Student: How can a binder cover exposed hydrophobic side chains on a set of strands while also satisfying the charged residues beside them? That is the problem at this site on a phospholipid scramblase from Agaricales.

The target is: MPGYTVVKDAQDNPIALVEWKSPPVIEIRGLLPKQSISSWLRLSSDRSARAMEVRSVRYIWAPHNNSINLHVGDFNRTFLANVSKIQNSIAIQITSDAINQRLLESVIIAAMLLQCGRNID

The starting nanobody is: QVQLVESGGGLVQAGGSLRLSCAASESISGLFAMGWFRQAPGPEREFVATILVHFTSTYYRNSVKGRFTISRDNAKNTVYLQMNNMKPEDTAVYYCAAKREPGGFSPEDYDYWGQGTQVTVSS

Folding the sequences together gives this model.
């Protein structure tokens, strides 16, 4: 039986399910139908970045020093979030633009997946 | 406290089909999962199937995969077990069970239990 991870909101409601099978799959309630993690966080051909689509808008996770940055996947590359790993914790800095685009849950879930150390492909 | 009531058990010929229902006394939206266990003569209840209430995921005991289907109707607070191509080894008392929190799918991981319904598969 494969393991799974449940992501909950501050009110303890389940909001996402990750199933650690091969390949691992994810479902986000009201946002992302069940699919492979690699379909949602698509690794670029040169393996340097990951594309993420949320509500038909394209975003890019890319390395930034010892952390990863999220920006809009357009010409302007507006900065939206930074995620870094500090010992056994994940630190997230997120802009008001990202909050206004209703990206908070997507950022938290993606950050967890990108920083958990497990194979997500 | 959630009360669970099974129905649909009975006698069926080998190769036949039977559908079990489990009605919950309150909205199932407060639960994490509902599922089915069975107990043949002997001490152990064995896992049959589970469905997650808020997600599309279902899990099955290997010996029933492809023959049994678990489904839910949240508006009726009911979970179903469709049992096809039944075999004599499927003969057991079937129990509906529910859990509020994530975890394993062993009997000790489930918080609420129905009274059980007998299913008998004749050869």
């Amino acid at each position: 039986m494969p393991g799974y991870t449940v992501v909950k909101d501050a009110q303890d409601n389940p909001i996402a399910l990750v199933e650690w099978k091969s390949p691992p799959v994810i479902e986000i309630r009201g946002l992302l139908p069940k699919q492979s993690i690699s379909s949602w966080l698509r690794l670029s051909s040169d393996r340097s970045a990951r594309a993420m689509e949320v509500r038909s808008v394209r975003y890019i996770w890319a390395p930034h020093n010892n952390s990863i940055n999220l920006h809009v996947g357009d010409f302007n590359r507006t900065f939206l979030a930074n995620v870094s790993k500090i010992q056994n914790s994940i630190a997230i800095q997120i802009t008001s633009d990202a909050i206004n685009q209703r990206l908070l849950e997507s950022v938290i879930i993606a950050a967890m997946l990108l920083q958990c150390g497990r194979n997500i492909d | 406290q959630v009360q669970l009531v099974e129905s649909g058990g009975g006698l069926v010929q080998a190769g036949g089909s039977l559908r079990l229902s489990c009605a919950a006394s309150e909205s199932i939206s407060g639960l994490f999962a509902m599922g089915w266990f069975r107990q043949a003569p002997g001490p152990e209840r064995e896992f049959v199937a589970t469905i997650l209430v808020h997600f599309t995921s279902t899990y099955y005991r290997n010996s029933v995969k492809g023959r049994f289907t678990i489904s839910r109707d949240n508006a009726k607070n009911t979970v179903y077990l469709q049992m096809n191509n039944m075999k004599p080894e499927d003969t057991a008392v079937y129990y509906c069970a529910a859990k509020r929190e994530p975890g394993g799918f062993s009997p000790e991981d489930y918080d609420y239990w129905g009274q059980g319904t007998q299913v008998t598969v004749s050869s």

Tutor: Structures and binding effects alike are evaluated in silico, not measured. Numbering is sequential along each chain rather than by an antibody scheme. Each design is made from the current lead, initially this nanobody.

Student: Binder F105, in CDR3, packs against target M1 and Y4. Does binding rise after F105L?

Tutor: No, predicted binding falls, so F105 stays. Leucine keeps M1 but loses Y4, while binder Y59 gains contact with target P2. Reduced packing around the Y4 ring may be the cost.

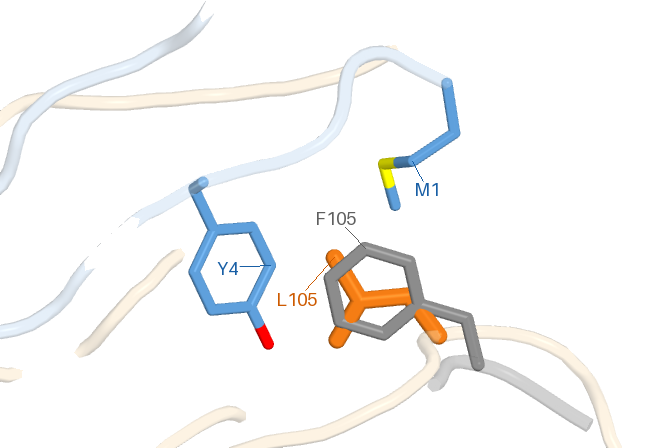
F105L beside target M1 and Y4, with the old side chain gray, the new one orange and target residues blue. These views use one predicted model apiece and draw its polar contacts as dashes; some don't hold up in repeat predictions, and the text doesn't count them.

Student: Binder F32, in CDR1, rests on target Y4 and V6. Does the F32G design bind more tightly?

Tutor: No, predicted binding is far weaker, and no reliable pose emerges. Glycine probably leaves this hydrophobic patch uncovered and may loosen the loop.

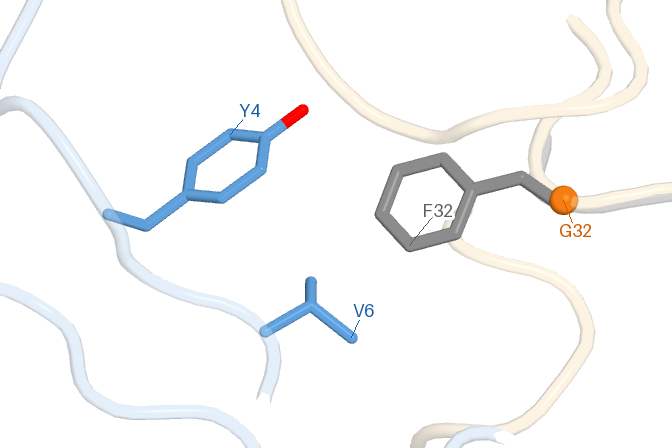
F32G beside target Y4 and V6.

Student: Binder T56, in CDR2, lies against target E27 and hydrogen-bonds to it through both backbone and side chain. Does binding survive T56P intact?

Tutor: No, it is predicted to weaken sharply, leaving the pose uncertain. Proline has neither a backbone NH nor a hydroxyl, so it likely cannot satisfy the carboxylate.

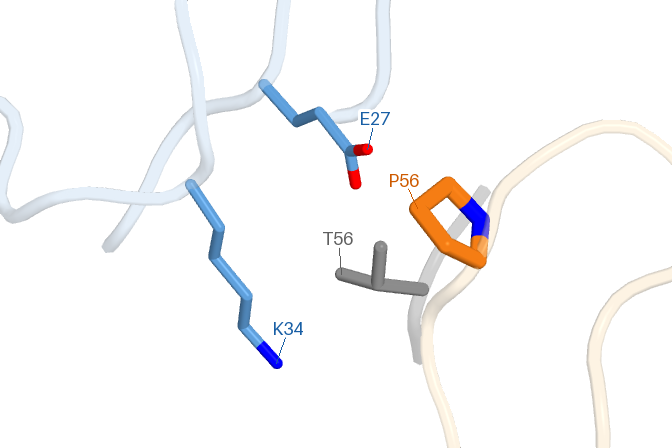
T56P with target E27 and K34.

Student: Binder H54 contacts and hydrogen-bonds to target R29. Binder E101 forms a salt bridge with target K8 but sits near the like-charged D12. In CDR1, G30 and L31 make no steady contact. Is binding diminished by G30S, L31F, H54G and E101S together?

Tutor: No, predicted binding is about the same, and the current lead stays. G54 only grazes target E27 and R29, the other three have no stable contacts, and binder Y59 gains target P2. The histidine contacts and salt bridge look dispensable, though opposing effects could cancel.

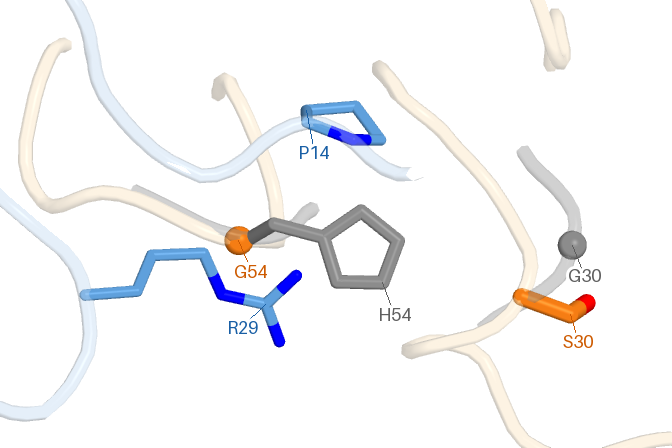
H54G and G30S, with target P14 and R29.

Student: Binder G103 makes a backbone hydrogen bond to target Y4. Does binding rise if G103S joins F32L, T56A and E101D, at the positions touching target Y4, V6, E27 and K8?

Tutor: No, computed binding falls steeply, with no dependable pose. Losing the threonine hydroxyl at E27 is one plausible cause, but no mutation is isolated.

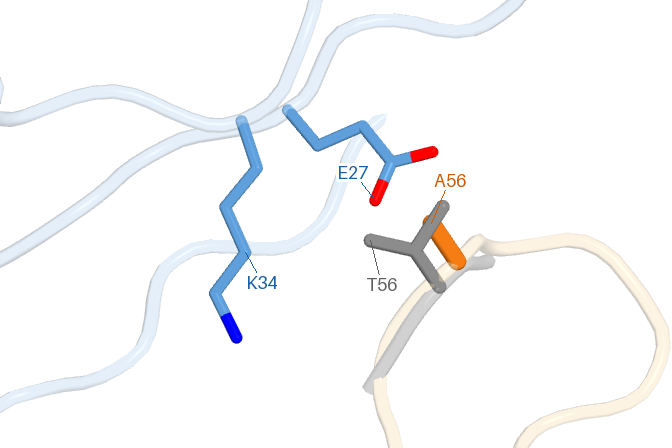
T56A with target E27 and K34.

Student: Binder F55, in CDR2, nestles among target P14, I15, A16, L17, E27 and R29. Does F55W bind more tightly?

Tutor: No, modelled binding is much weaker, and the binder cannot be placed with confidence. The larger indole probably does not fit a space that suits a phenyl ring.

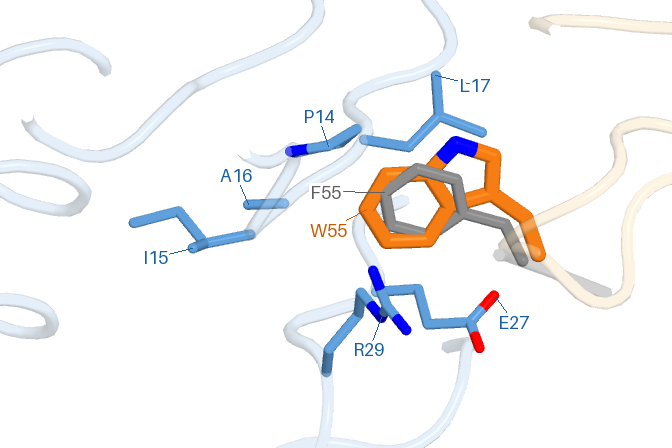
F55W amid target P14, I15, A16, L17, E27 and R29.

Student: Does binding survive F32N, F55W, T56I and G103S, which alter the residues at that same patch and at target Y4 and V6?

Tutor: No, it weakens greatly in the prediction, and the pose is unresolved. F55W alone could account for that, so this says little about the others.

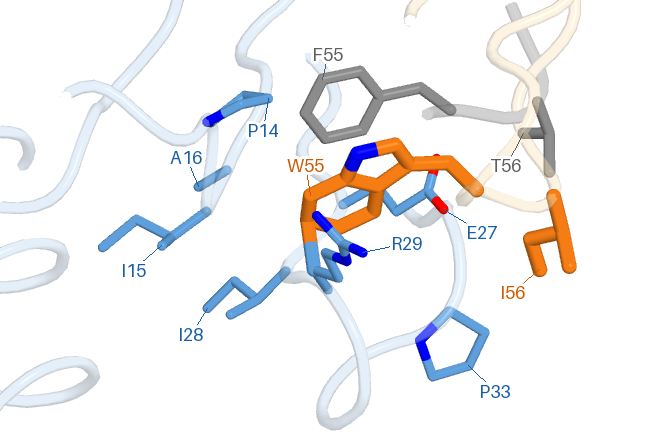
F55W and T56I, with target residues including P14, I15, E27 and R29.

Student: Binder L52 touches target L17, and binder P102 touches target V6 and K8. Is binding diminished by F32L, L52M, P102Q and F105I, which also remove both phenyl rings from target Y4?

Tutor: No, predicted binding is enhanced, and this becomes the current lead. L32 keeps V6 and I105 keeps M1. M52 spans Y4 and L17, while Q102 lies against Y4 and hydrogen-bonds to its backbone. Binder Y59 adds packing with target P2 and E19. New contacts at Y4 may replace those of the lost rings, though no single mutation can take the credit.

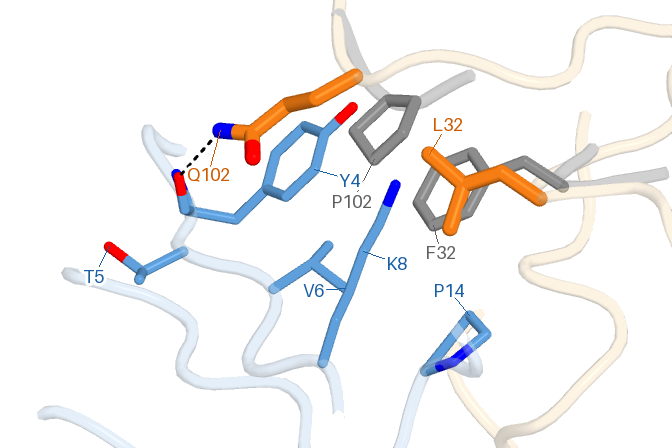
P102Q and F32L with target Y4, T5, V6, K8 and P14.

Student: Binder K99, in CDR3, only brushes target Y4. Does binding rise after K99H?

Tutor: Yes, predicted binding rises, and H99 joins the current lead. It has no steady target contact, and the binder loses the E101 salt bridge along with Q102's hydrogen bond and packing at Y4. The contacts do not explain this gain.

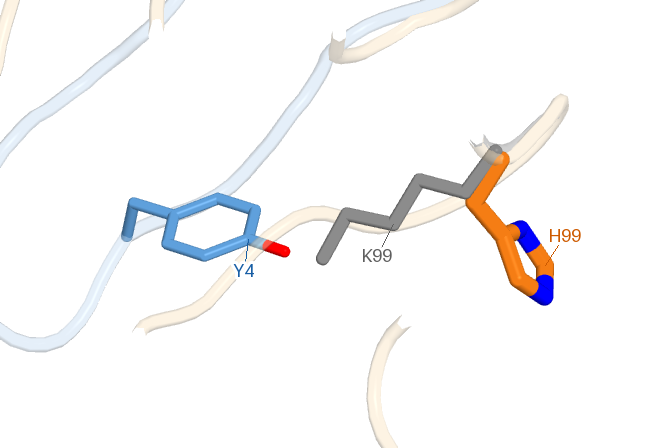
K99H with target Y4.

Student: Binder T50, in CDR2, just reaches target M1. Does T50I bind more tightly than the current lead?

Tutor: No, computed binding is essentially unchanged, so T50 stays. Isoleucine makes no lasting contact, suggesting that its extra hydrophobic surface goes unused.

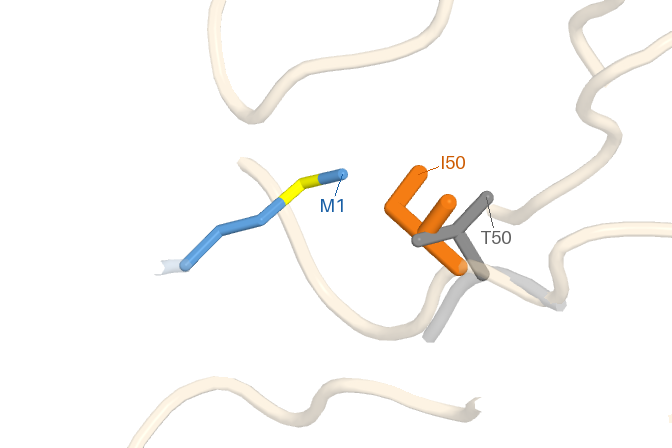
T50I with target M1.

Student: Binder L32 touches target V6, H54 now meets target P14 and R29, T56 holds target E27, and E101 has no steady partner. Does binding survive L32Y, H54Y, T56R and E101Y?

Tutor: No, it is predicted to weaken severely, with no trustworthy pose. Arginine might seem a match for E27, but its length may spoil the close fit that threonine makes. The added tyrosines could also contribute.

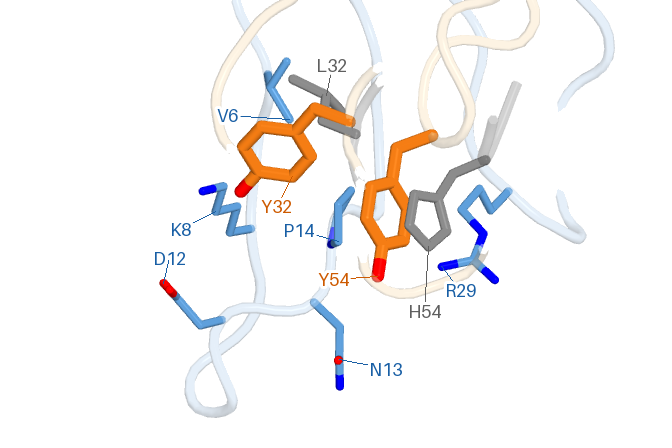
L32Y and H54Y laid onto the earlier design's pose, with target residues including V6, P14 and R29.

Student: Binder M52 spans target Y4 and L17, whereas binder S106 has no regular contact. Is binding diminished by M52P and S106R, plus L32F and H54K at the V6 and R29 contacts?

Tutor: Yes, modelled binding is greatly diminished, and the pose is uncertain. Proline may distort CDR2, and lysine may repel target R29, but their effects cannot be separated.

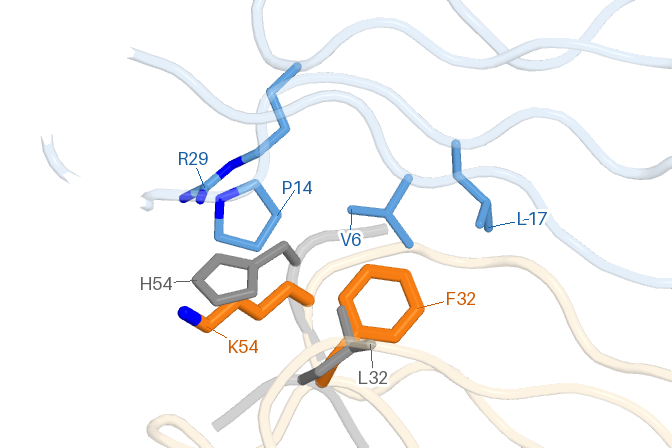
L32F and H54K with target V6, P14, L17 and R29.

Student: Binder S57 hydrogen-bonds to target E19 and K34. Does binding rise when S57N accompanies L32S, H54N and F55T, at the contacts with V6 and the patch around P14?

Tutor: No, predicted binding drops sharply, without a reliable pose. Small polar residues at 32 and 55 probably give up too much hydrophobic packing. The effect of S57N alone is unknown.

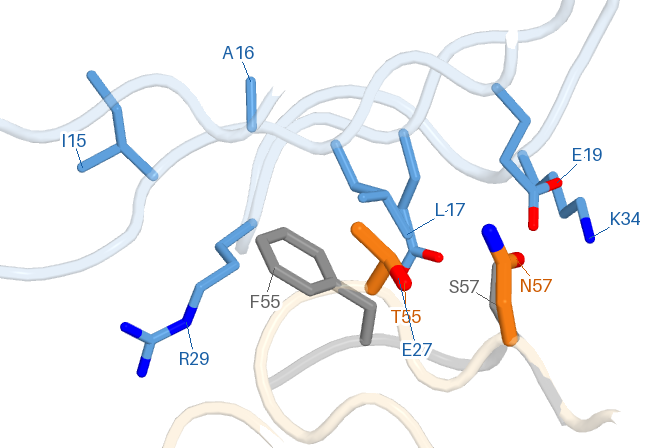
F55T and S57N laid onto the earlier design's pose, with target residues including L17, E19, E27 and K34.

Student: Binder Y59, in CDR2, lies against target M1, P2 and E19 and hydrogen-bonds to E19. Does Y59F bind more tightly?

Tutor: No, computed binding is far weaker. Phenylalanine keeps the packing but cannot form the hydrogen bond. The hydroxyl seems important in this setting, perhaps because a bare ring covers the carboxylate without offering it a partner.

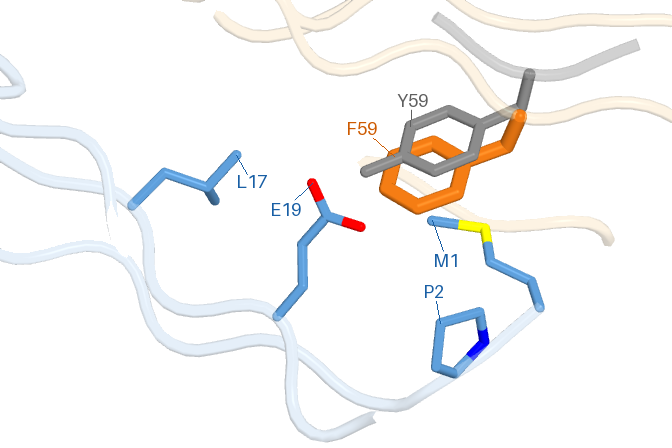
Y59F with target M1, P2, L17 and E19.

Student: Binder Q102 now only skims target Y4, and binder G104 skims target M1. Does binding survive Q102P and G104S, together with M52L and H54T at the contacts with Y4, L17, P14 and R29?

Tutor: No, predicted binding weakens greatly, and no convincing pose remains. Two mutations restore starting residues, but leucine at 52 may leave Y4 uncovered now that both phenyl rings are gone. H54T or G104S could also be responsible.

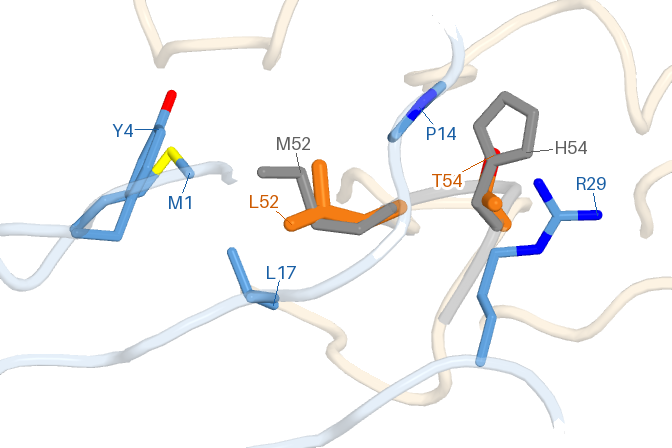
H54T and M52L with target M1, Y4, P14, L17 and R29.

Student: Binder G103 still makes its backbone hydrogen bond to target Y4. Is binding diminished by G103Y?

Tutor: No, it is about the same in the prediction, and G103 stays. Tyrosine keeps that bond and adds packing against M1 and Y4, but binder Y59 loses target P2 and E19, hydrogen bond included. The changes may offset each other, so the E19 bond does not seem essential in every setting.

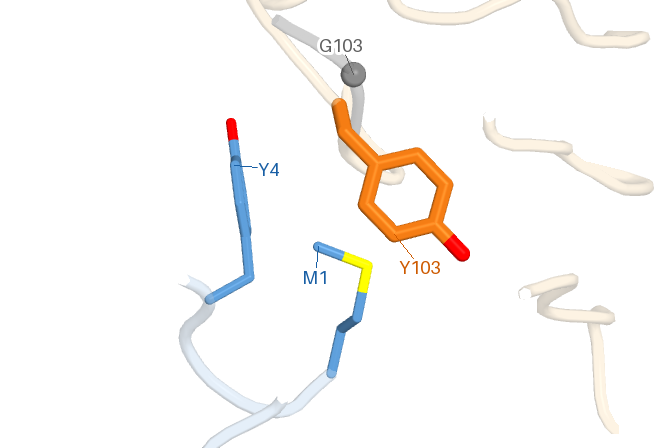
G103Y with target M1 and Y4.

Student: Binder D109 and Y110, in CDR3, have no steady target contacts. Does binding rise with D109Y and Y110F, plus M52P and Q102P at the positions near target Y4 and L17?

Tutor: No, predicted binding falls a long way, with no dependable pose. Both designs containing M52P fare badly, which fits a disrupted CDR2 without proving it.

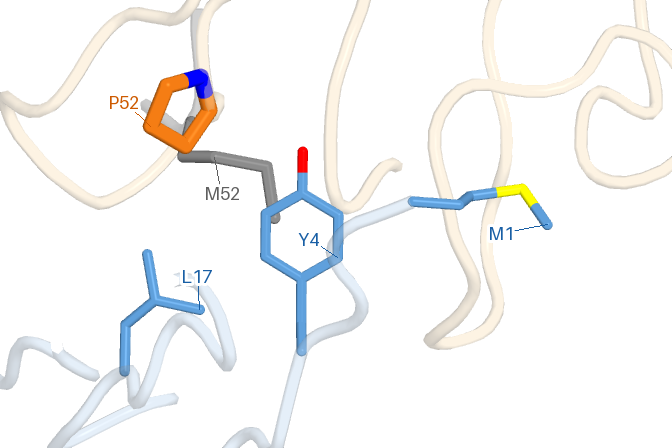
M52P with target M1, Y4 and L17.

Student: Which design comes out best?

Tutor: The one carrying F32L, L52M, K99H, P102Q and F105I. It is predicted to bind far better than the start, with a confidently modelled interface.

Its sequence is: QVQLVESGGGLVQAGGSLRLSCAASESISGLLAMGWFRQAPGPEREFVATIMVHFTSTYYRNSVKGRFTISRDNAKNTVYLQMNNMKPEDTAVYYCAAHREQGGISPEDYDYWGQGTQVTVSS

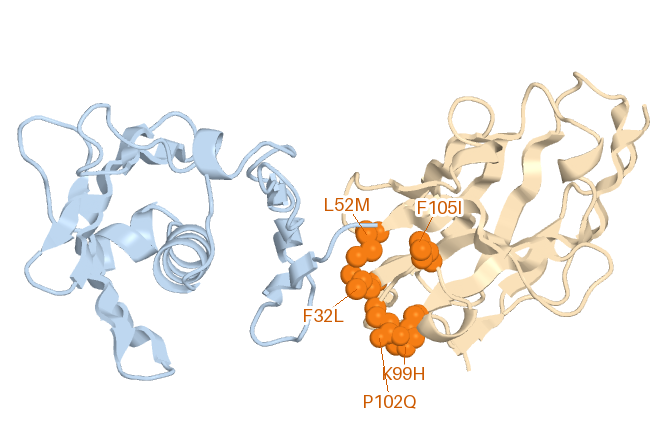
The whole final complex, with the target pale blue, the binder pale orange and side chains that differ from the start as orange spheres.

Student: What does this target want from a binder?

Tutor: The predictions favor an interface carried mainly by CDR2. Phenylalanine at 55 fits against target P14 through L17, and hydroxyl-bearing residues meet the charges: binder T56 at target E27, S57 at E19 and K34, and Y59 at E19. They also favor hydrophobic cover for target V6, Y4, L17 and M1, supplied together by binder L32, M52 and I105, with a backbone hydrogen bond from 103 to Y4. Histidine is favored over lysine at 99 for unclear reasons, while the salt bridge from 101 appears optional.

They disfavor glycine at 32, tryptophan at 55, proline at 56 and phenylalanine at 59. Less certainly, they argue against proline at 52 and against removing packing from target Y4 without replacing it.